User: How does a small protein grip a site where exposed hydrophobic side chains lie among charges of both signs? My target is cofilin, an actin-binding protein, from Kluyveromyces lactis, and I have a 68-residue minibinder.

Target: MSRSGVAVADESLNAFNDLKLGKKYKFILYALNDSKTEIIVKETSAEQDYDKFLEQLPENDCLYAVYDFEYELGNNEGKRSKIVFFTWSPDTAPVRSKMVYASSKDALRRALNGVSSDIQGTDFSEVAYESVLEKVSRAAGSH

Starting binder: EDEYEREVERMSREEFERLFREFLRDFFRRHGVKFARKDYGQFKDEDYEELKEFFRGHYRDFRRRRRQ

Predicted complex (target, then binder):
Amino acid sequence: MSRSGVAVADESLNAFNDLKLGKKYKFILYALNDSKTEIIVKETSAEQDYDKFLEQLPENDCLYAVYDFEYELGNNEGKRSKIVFFTWSPDTAPVRSKMVYASSKDALRRALNGVSSDIQGTDFSEVAYESVLEKVSRAAGSH
Amino acid sequence: EDEYEREVERMSREEFERLFREFLRDFFRRHGVKFARKDYGQFKDEDYEELKEFFRGHYRDFRRRRRQ
Repeated sequence: MSRSGVAVADESLNAFNDLKLGKKYKFILYALNDSKTEIIVKETSAEQDYDKFLEQLPENDCLYAVYDFEYELGNNEGKRSKIVFFTWSPDTAPVRSKMVYASSKDALRRALNGVSSDIQGTDFSEVAYESVLEKVSRAAGSH
Repeated sequence: EDEYEREVERMSREEFERLFREFLRDFFRRHGVKFARKDYGQFKDEDYEELKEFFRGHYRDFRRRRRQ
């Protein structure tokens, strides 16, 4: 039960289902609207290059993202994909923005069924491809 | 009468910054978000009034929670 009463826009849920079920998007960026009452879609993209996704993360503000993260297991086991939820809260973002995004996270996260991994990033090293790969591949059979 | 809000209004800047850092650490911990210590050094003058206003709205709950 959120104190702010932040809602998740229908478009935000529809975009997620297009990513999850339709494979229409590779990633979605979410933001709070200007009044901080609703989580809306900031951008959707079919861009396959992970570095292009990272370029979309603002250095001085917060957002959320989902990414349809494809990776290969070693030893020719084929490709796998996992939906990764990002909370982007860089050290240089305004403190109020960090607080609002921290307290609003659960409203969005609970509405997104099928997310396999949650990653919190405060700098780009924490969201680098290799860091995410380690986390998602580890979840493939461990505690 | 809102005595907690008046207490925040009377705080020196130094007292506010100390308490607000404790408040932020508690807040981010309770919401499961990493604590980013770089942003909690000296507050910019332009941020001070906005942060103080925000703190004023949460100070009562913060004070009560700190008791235990």

Model: It has to cover the greasy patch while giving nearby charges partners or access to water. Cofilin presents V95, M99 and A102 on a helical surface, with basic R96 and K98 alongside and acidic D91, D123 and E126 nearby. All the structures and binding outcomes here are computed, not measured.

User: Binder loop residue A36 only grazes cofilin's D91. What happens to binding with A36T?

Model: It is predicted to improve. T36 still only brushes D91, but the binder shifts, bringing its F43 onto target V95 and its E46 against P94 and the V95 backbone. The branched threonine may favor a loop shape that seats these residues. This mutant becomes the baseline.

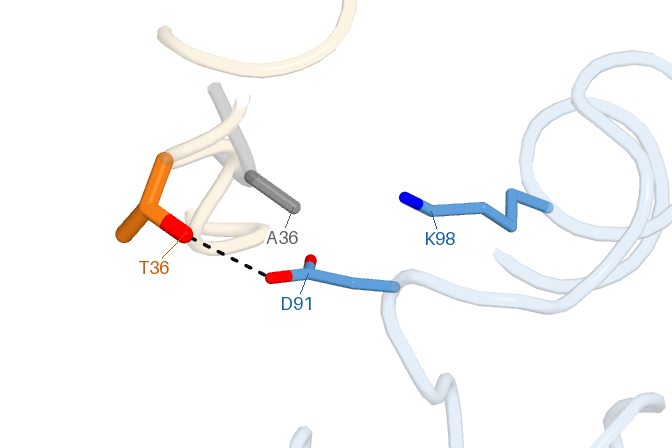
A36T beside target D91 and K98, with the old side chain gray, the new one orange and target residues blue. Only one of the repeated predictions is pictured each time, with dashes for its possible hydrogen bonds; a bond that most other predictions lack is treated as absent in the text.

User: Binder E46 now rests on target P94 and V95 and hydrogen-bonds to the backbone of V95 and R96, while binder D61 has no lasting contact. Does E46K/D61T bind more tightly than the baseline?

Model: No, predicted binding is weaker. The pose moves, K46 finds no steady partner and T61 just grazes target S2. Losing the backbone hydrogen bonds is a plausible cause, though the two substitutions are not separated.

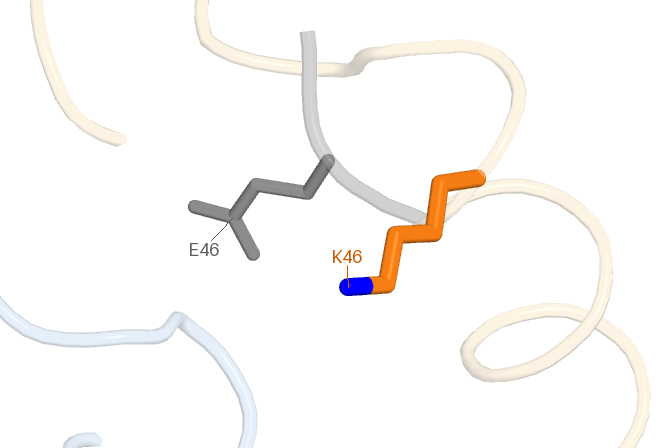
E46K, with the old binder laid onto the new pose and no target residue near enough to draw.

User: Summarise the consequence of E46Y alone, replacing that same backbone-binding glutamate.

Model: Reduced binding, in the prediction. Y46 lies against target V95 and R96 but makes neither hydrogen bond. In this pose, a ring apparently cannot make up for a carboxylate that accepts bonds from the backbone.

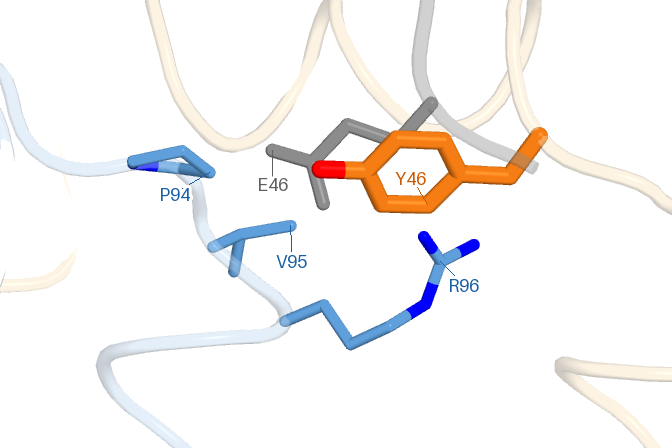
E46Y with target P94, V95 and R96.

User: Binder H31 touches target A102. Binder K34 hydrogen-bonds to Q120 and T122 and forms salt bridges with D123 and E126. What would you expect from H31N/K34R?

Model: Probably stronger binding. N31 stays on A102, while R34 bridges target D91 and D123 and hydrogen-bonds to T122. Neighboring binder V33 settles onto S89 and K98. Arginine's broad guanidinium group may suit this cluster of acids, although this pair alone cannot assign the credit. Both substitutions join the baseline.

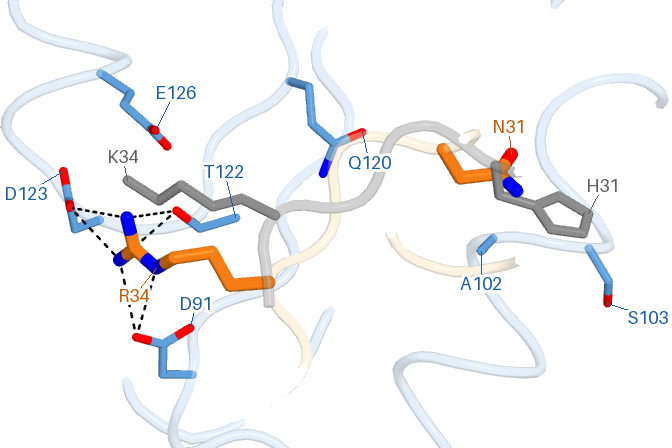
H31N/K34R with target D91, A102, T122, D123 and E126.

User: Binder L24 sits on target M99, and binder F27 on A102 and S103. Is L24Q/F27L an improvement or a regression?

Model: A large predicted regression. Q24 still meets M99, and L27 touches M99 and S103, but binder F28 loses V95 and K98. A polar amide and a smaller side chain may together unsettle the hydrophobic face of the binder's second helix.

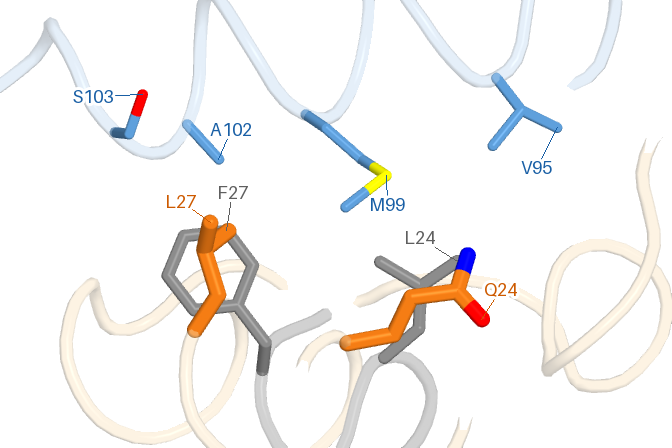
L24Q/F27L with target V95, M99, A102 and S103.

User: Binder D39 touches target V95 and pairs with K98, and binder L51 contacts M99. What happens with D39Y/L51G?

Model: Predicted binding is roughly unchanged, so the baseline stays. Y39 trades the salt bridge for packing against D91 and K98, and G51 has no steady contact. The pose shifts and binder F23 and F27 reach M99, which may offset the losses.

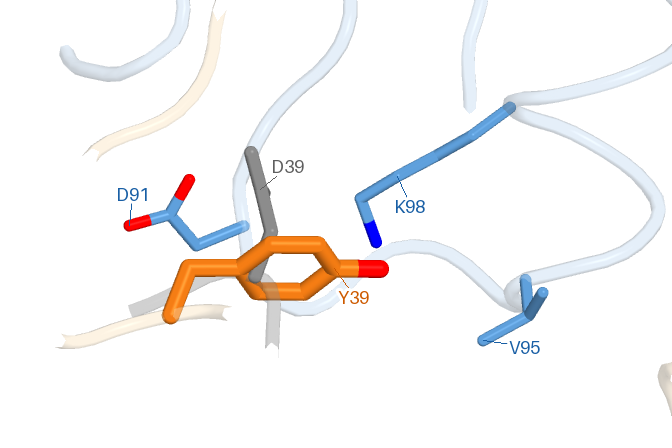
D39Y with target D91, V95 and K98, the old binder laid onto the new pose.

User: Binder R34 engages target D91, T122 and D123. Does going back with R34K give tighter binding?

Model: No, computed binding is far weaker. K34 keeps both salt bridges but lacks the T122 hydrogen bond, and in the shifted pose binder F27 leaves A102 and S103. This single substitution suggests that charge is not enough: arginine's hydrogen-bonding geometry probably helps hold the binder in register.

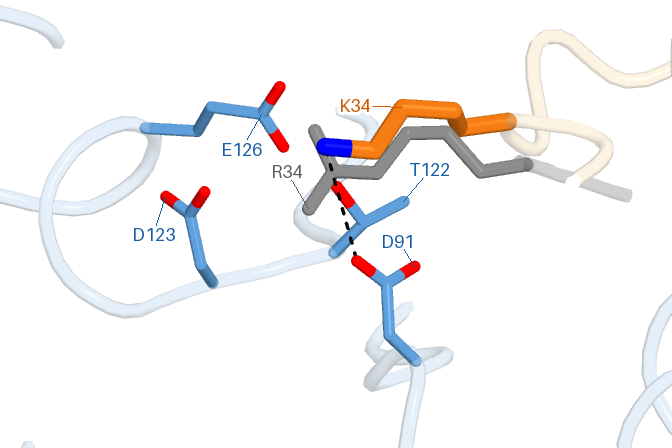
R34K with target D91, T122, D123 and E126.

User: Binder N31 contacts target A102, while binder Q42 touches V95 and hydrogen-bonds to its backbone. Sum up the effect of N31H/Q42R.

Model: Reduced binding is predicted. H31 keeps the A102 contact. R42 bonds to the backbone of target D91 and A93 but brings its positive charge near K98. That repulsion may outweigh the new bonds, though the histidine could also contribute.

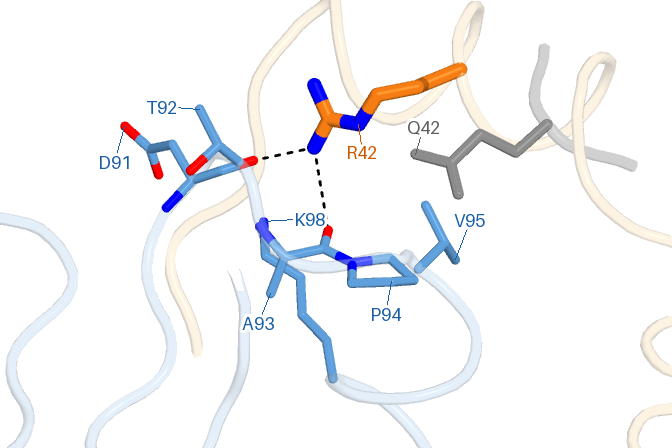
Q42R with target D91, T92, A93, V95 and K98.

User: With binder N31 on target A102 and binder R34 between D91 and D123, what should N31Y/R34K do?

Model: Probably weaken binding a great deal. Y31 spreads over target M1, A102 and S103, while K34 leaves D91 and D123 for Q120 and E126. Losing arginine could account for the drop by itself, so this says little about tyrosine.

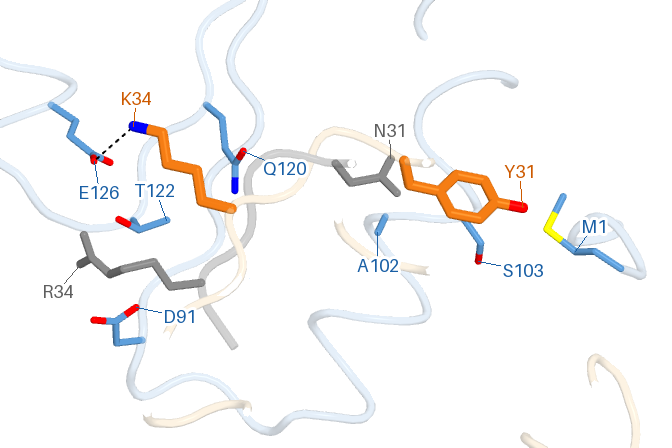
N31Y/R34K with target M1, D91, A102, S103, Q120 and E126.

User: R34K/Q42Y replaces that same arginine and the glutamine bonded to target V95. Improvement or regression?

Model: A steep regression in the model. The binder shifts, Y42 has no stable contact, and K34 lies by target Q120, near the like-charged K135. The missing arginine is again a likely cause.

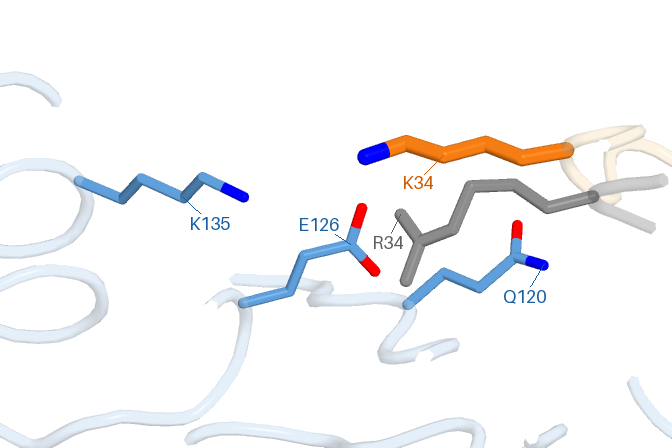
R34K with target Q120, E126 and K135, the old binder laid onto the new pose.

User: F43, in the binder's third helix, leans on target V95. What happens with F43V?

Model: Predicted binding gets weaker. V43 no longer holds V95, and binder F28 loses it too. Valine seems too short to complete the hydrophobic cover there.

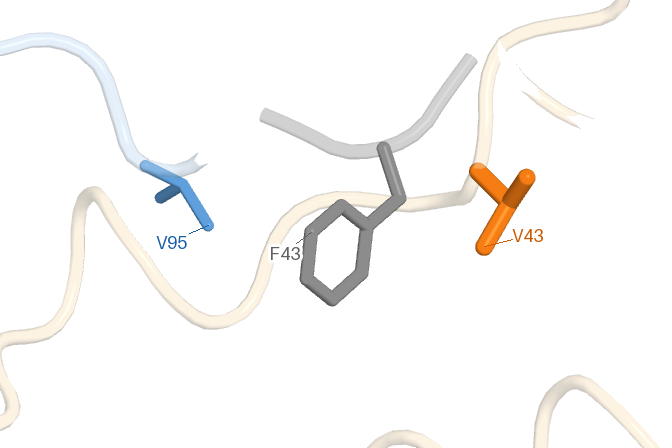
F43V with target V95.

User: F54, in the binder's fourth helix, covers target M99 and S103. Does F54M bind more tightly?

Model: No, modelled binding is essentially unchanged, and F54 stays. M54 keeps M99 but not S103, and binder F23 and F27 move onto M99. A flexible hydrophobic side chain appears to be an adequate stand-in for this ring.

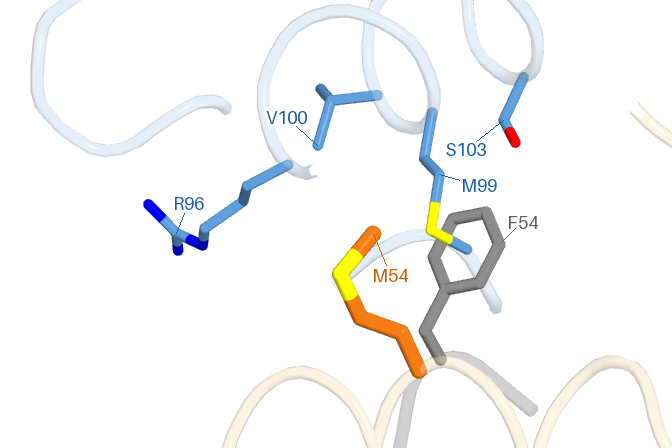
F54M with target R96, M99, V100 and S103.

User: Binder F20 touches target M99, and binder Q42 still bonds to V95. Summarise F20V/Q42Y.

Model: Sharply reduced predicted binding. No reliable bound arrangement emerges, so there are no new contacts to interpret. Less cover for M99 or a bulky ring near V95 could be responsible, but both are guesses.

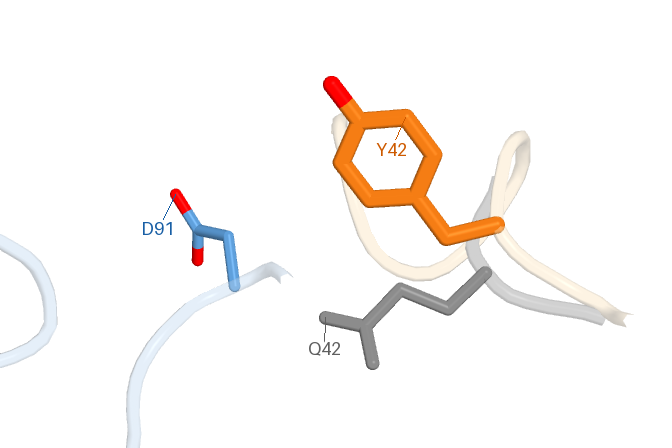
Q42Y with target D91, the old binder laid onto the new pose.

User: Q42A/G57P changes that same glutamine at target V95, plus a fourth-helix glycine with no steady contact. What do you expect?

Model: Probably much stronger binding. A42 touches V95 without the hydrogen bond, P57 has no steady partner, and binder E46 gains contact with R96. These small differences do not explain so large a gain. Alanine may stabilise the third helix, or proline may reshape the fourth. Both are carried into the baseline.

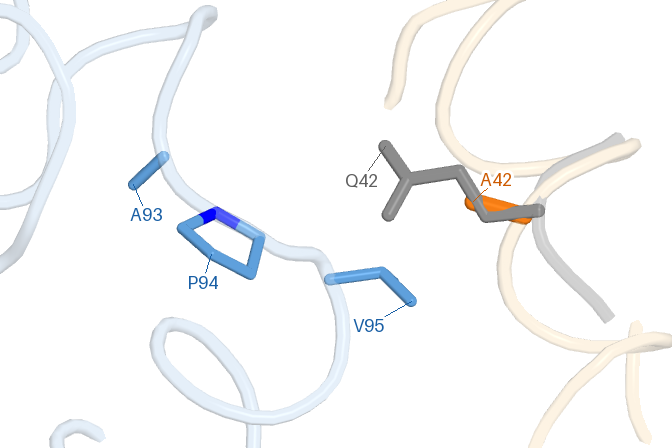
Q42A with target A93, P94 and V95.

User: Binder F27 lies over target A102 and S103, while binder Y48 has no regular contact with cofilin. Is F27L/Y48D an improvement or a regression?

Model: A predicted regression. L27 touches the same residues and D48 stays off the target, but binder F28 loses V95 and E46 loses R96. Leucine may fill the space over these small target residues less well, or aspartate may disturb the binder's own fold.

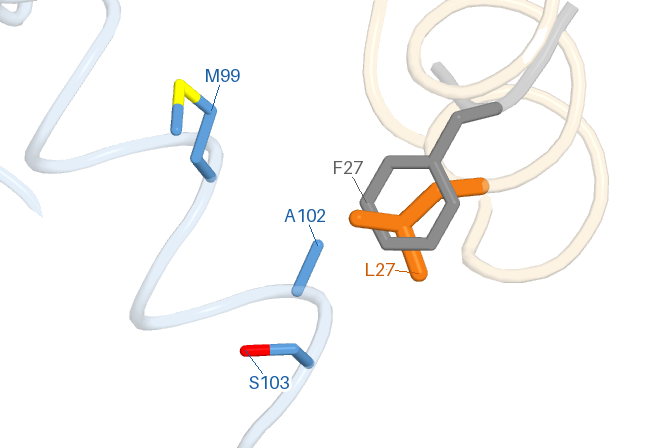
F27L with target M99, A102 and S103.

User: Binder T36 now rests against target D91, and binder E50 forms a salt bridge with R96. What happens with T36H/E50Q?

Model: Binding is predicted to get much weaker. The pose shifts, H36 meets T122 instead of D91, and Q50 hydrogen-bonds to R96 without the charge pairing. A bulkier loop residue and the lost salt bridge could each contribute.

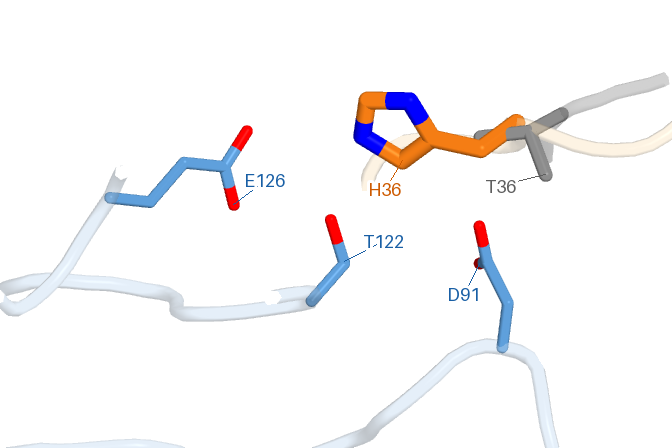
T36H with target D91, T122 and E126, the old binder laid onto the new pose.

User: Binder L24 contacts target M99, and binder G32 skims Q120 and T122. Does L24F/G32Y bind more tightly?

Model: No, it is expected to bind far more weakly, and the prediction cannot place it with confidence. Either ring might crowd the interface, or the loop might need glycine's flexibility, but there are no dependable contacts to decide.

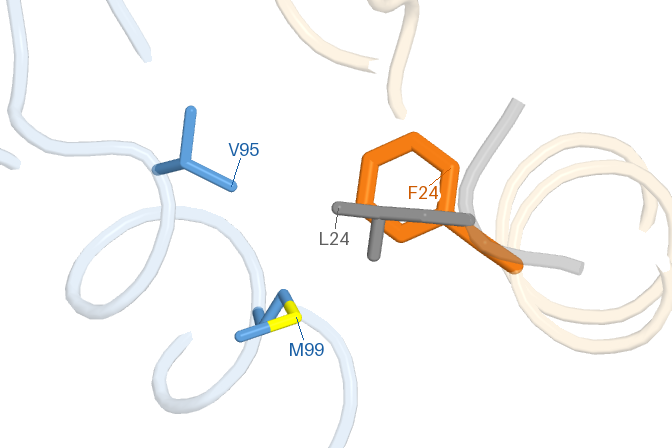
L24F with target V95 and M99.

User: Binder K38 touches target T92, and binder E46 now just rests against R96. Sum up K38R/E46M.

Model: Slightly enhanced binding, as modelled. R38 hydrogen-bonds to the backbone of target A93, and M46 reaches both R96 and M99. In this baseline E46 has already lost its backbone hydrogen bonds, which may make it cheaper to replace than before. Either substitution could supply the small gain, and both are kept.

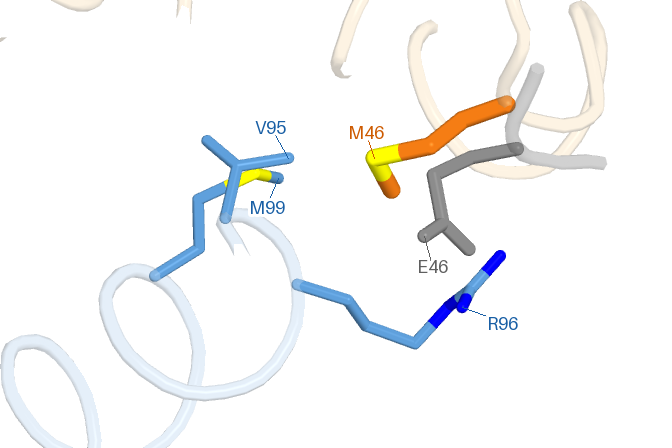
E46M with target V95, R96 and M99.

User: Which design comes out best overall?

Model: The one carrying H31N/K34R/A36T/K38R/Q42A/E46M/G57P. It is predicted to bind far better than the start, with a confidently modelled interface.

Final binder: EDEYEREVERMSREEFERLFREFLRDFFRRNGVRFTRRDYGAFKDMDYEELKEFFRPHYRDFRRRRRQ

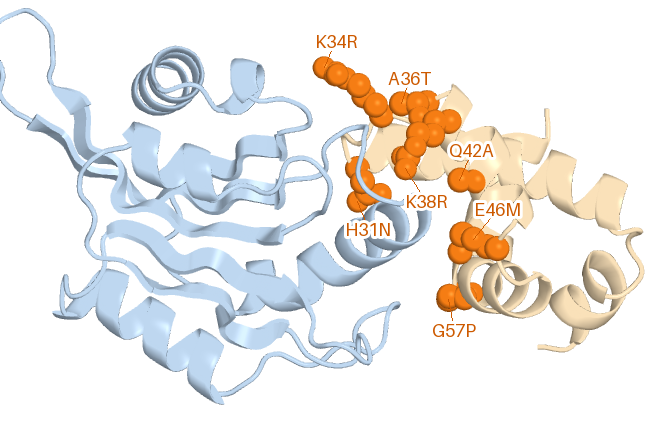
The whole final complex, with cofilin pale blue, the binder pale orange and side chains that differ from the start as orange spheres.

User: What does this target want from a binder?

Model: The predictions favor a hydrophobic center with well-placed polar groups around it. Binder F20, L24, F28, M46 and F54 surround target M99, F28 and F43 cover V95, and F27 lies over A102 and S103. Position 43 prefers phenylalanine to the shorter valine, whereas 54 accepts methionine.

At the rim, the clearest preference is arginine at binder 34, which in the final design engages target D91, T122, D123 and E126. Threonine is favored over alanine at binder 36. Binder D39, E50 and D61 pair with target K98, R96 and R3 respectively, though the D39 bridge appears replaceable. Position 46 seems to depend on the pose, favoring glutamate while it bonds to the target backbone and accepting methionine once it does not.

The predictions argue most directly against lysine at binder 34, valine at 43 and tyrosine at 46. With less certainty, since these come from paired substitutions, they favor alanine at 42 together with proline at 57, and discourage bulky residues at 32 or 42, replacing L24 or F27, and removing the charge at 50.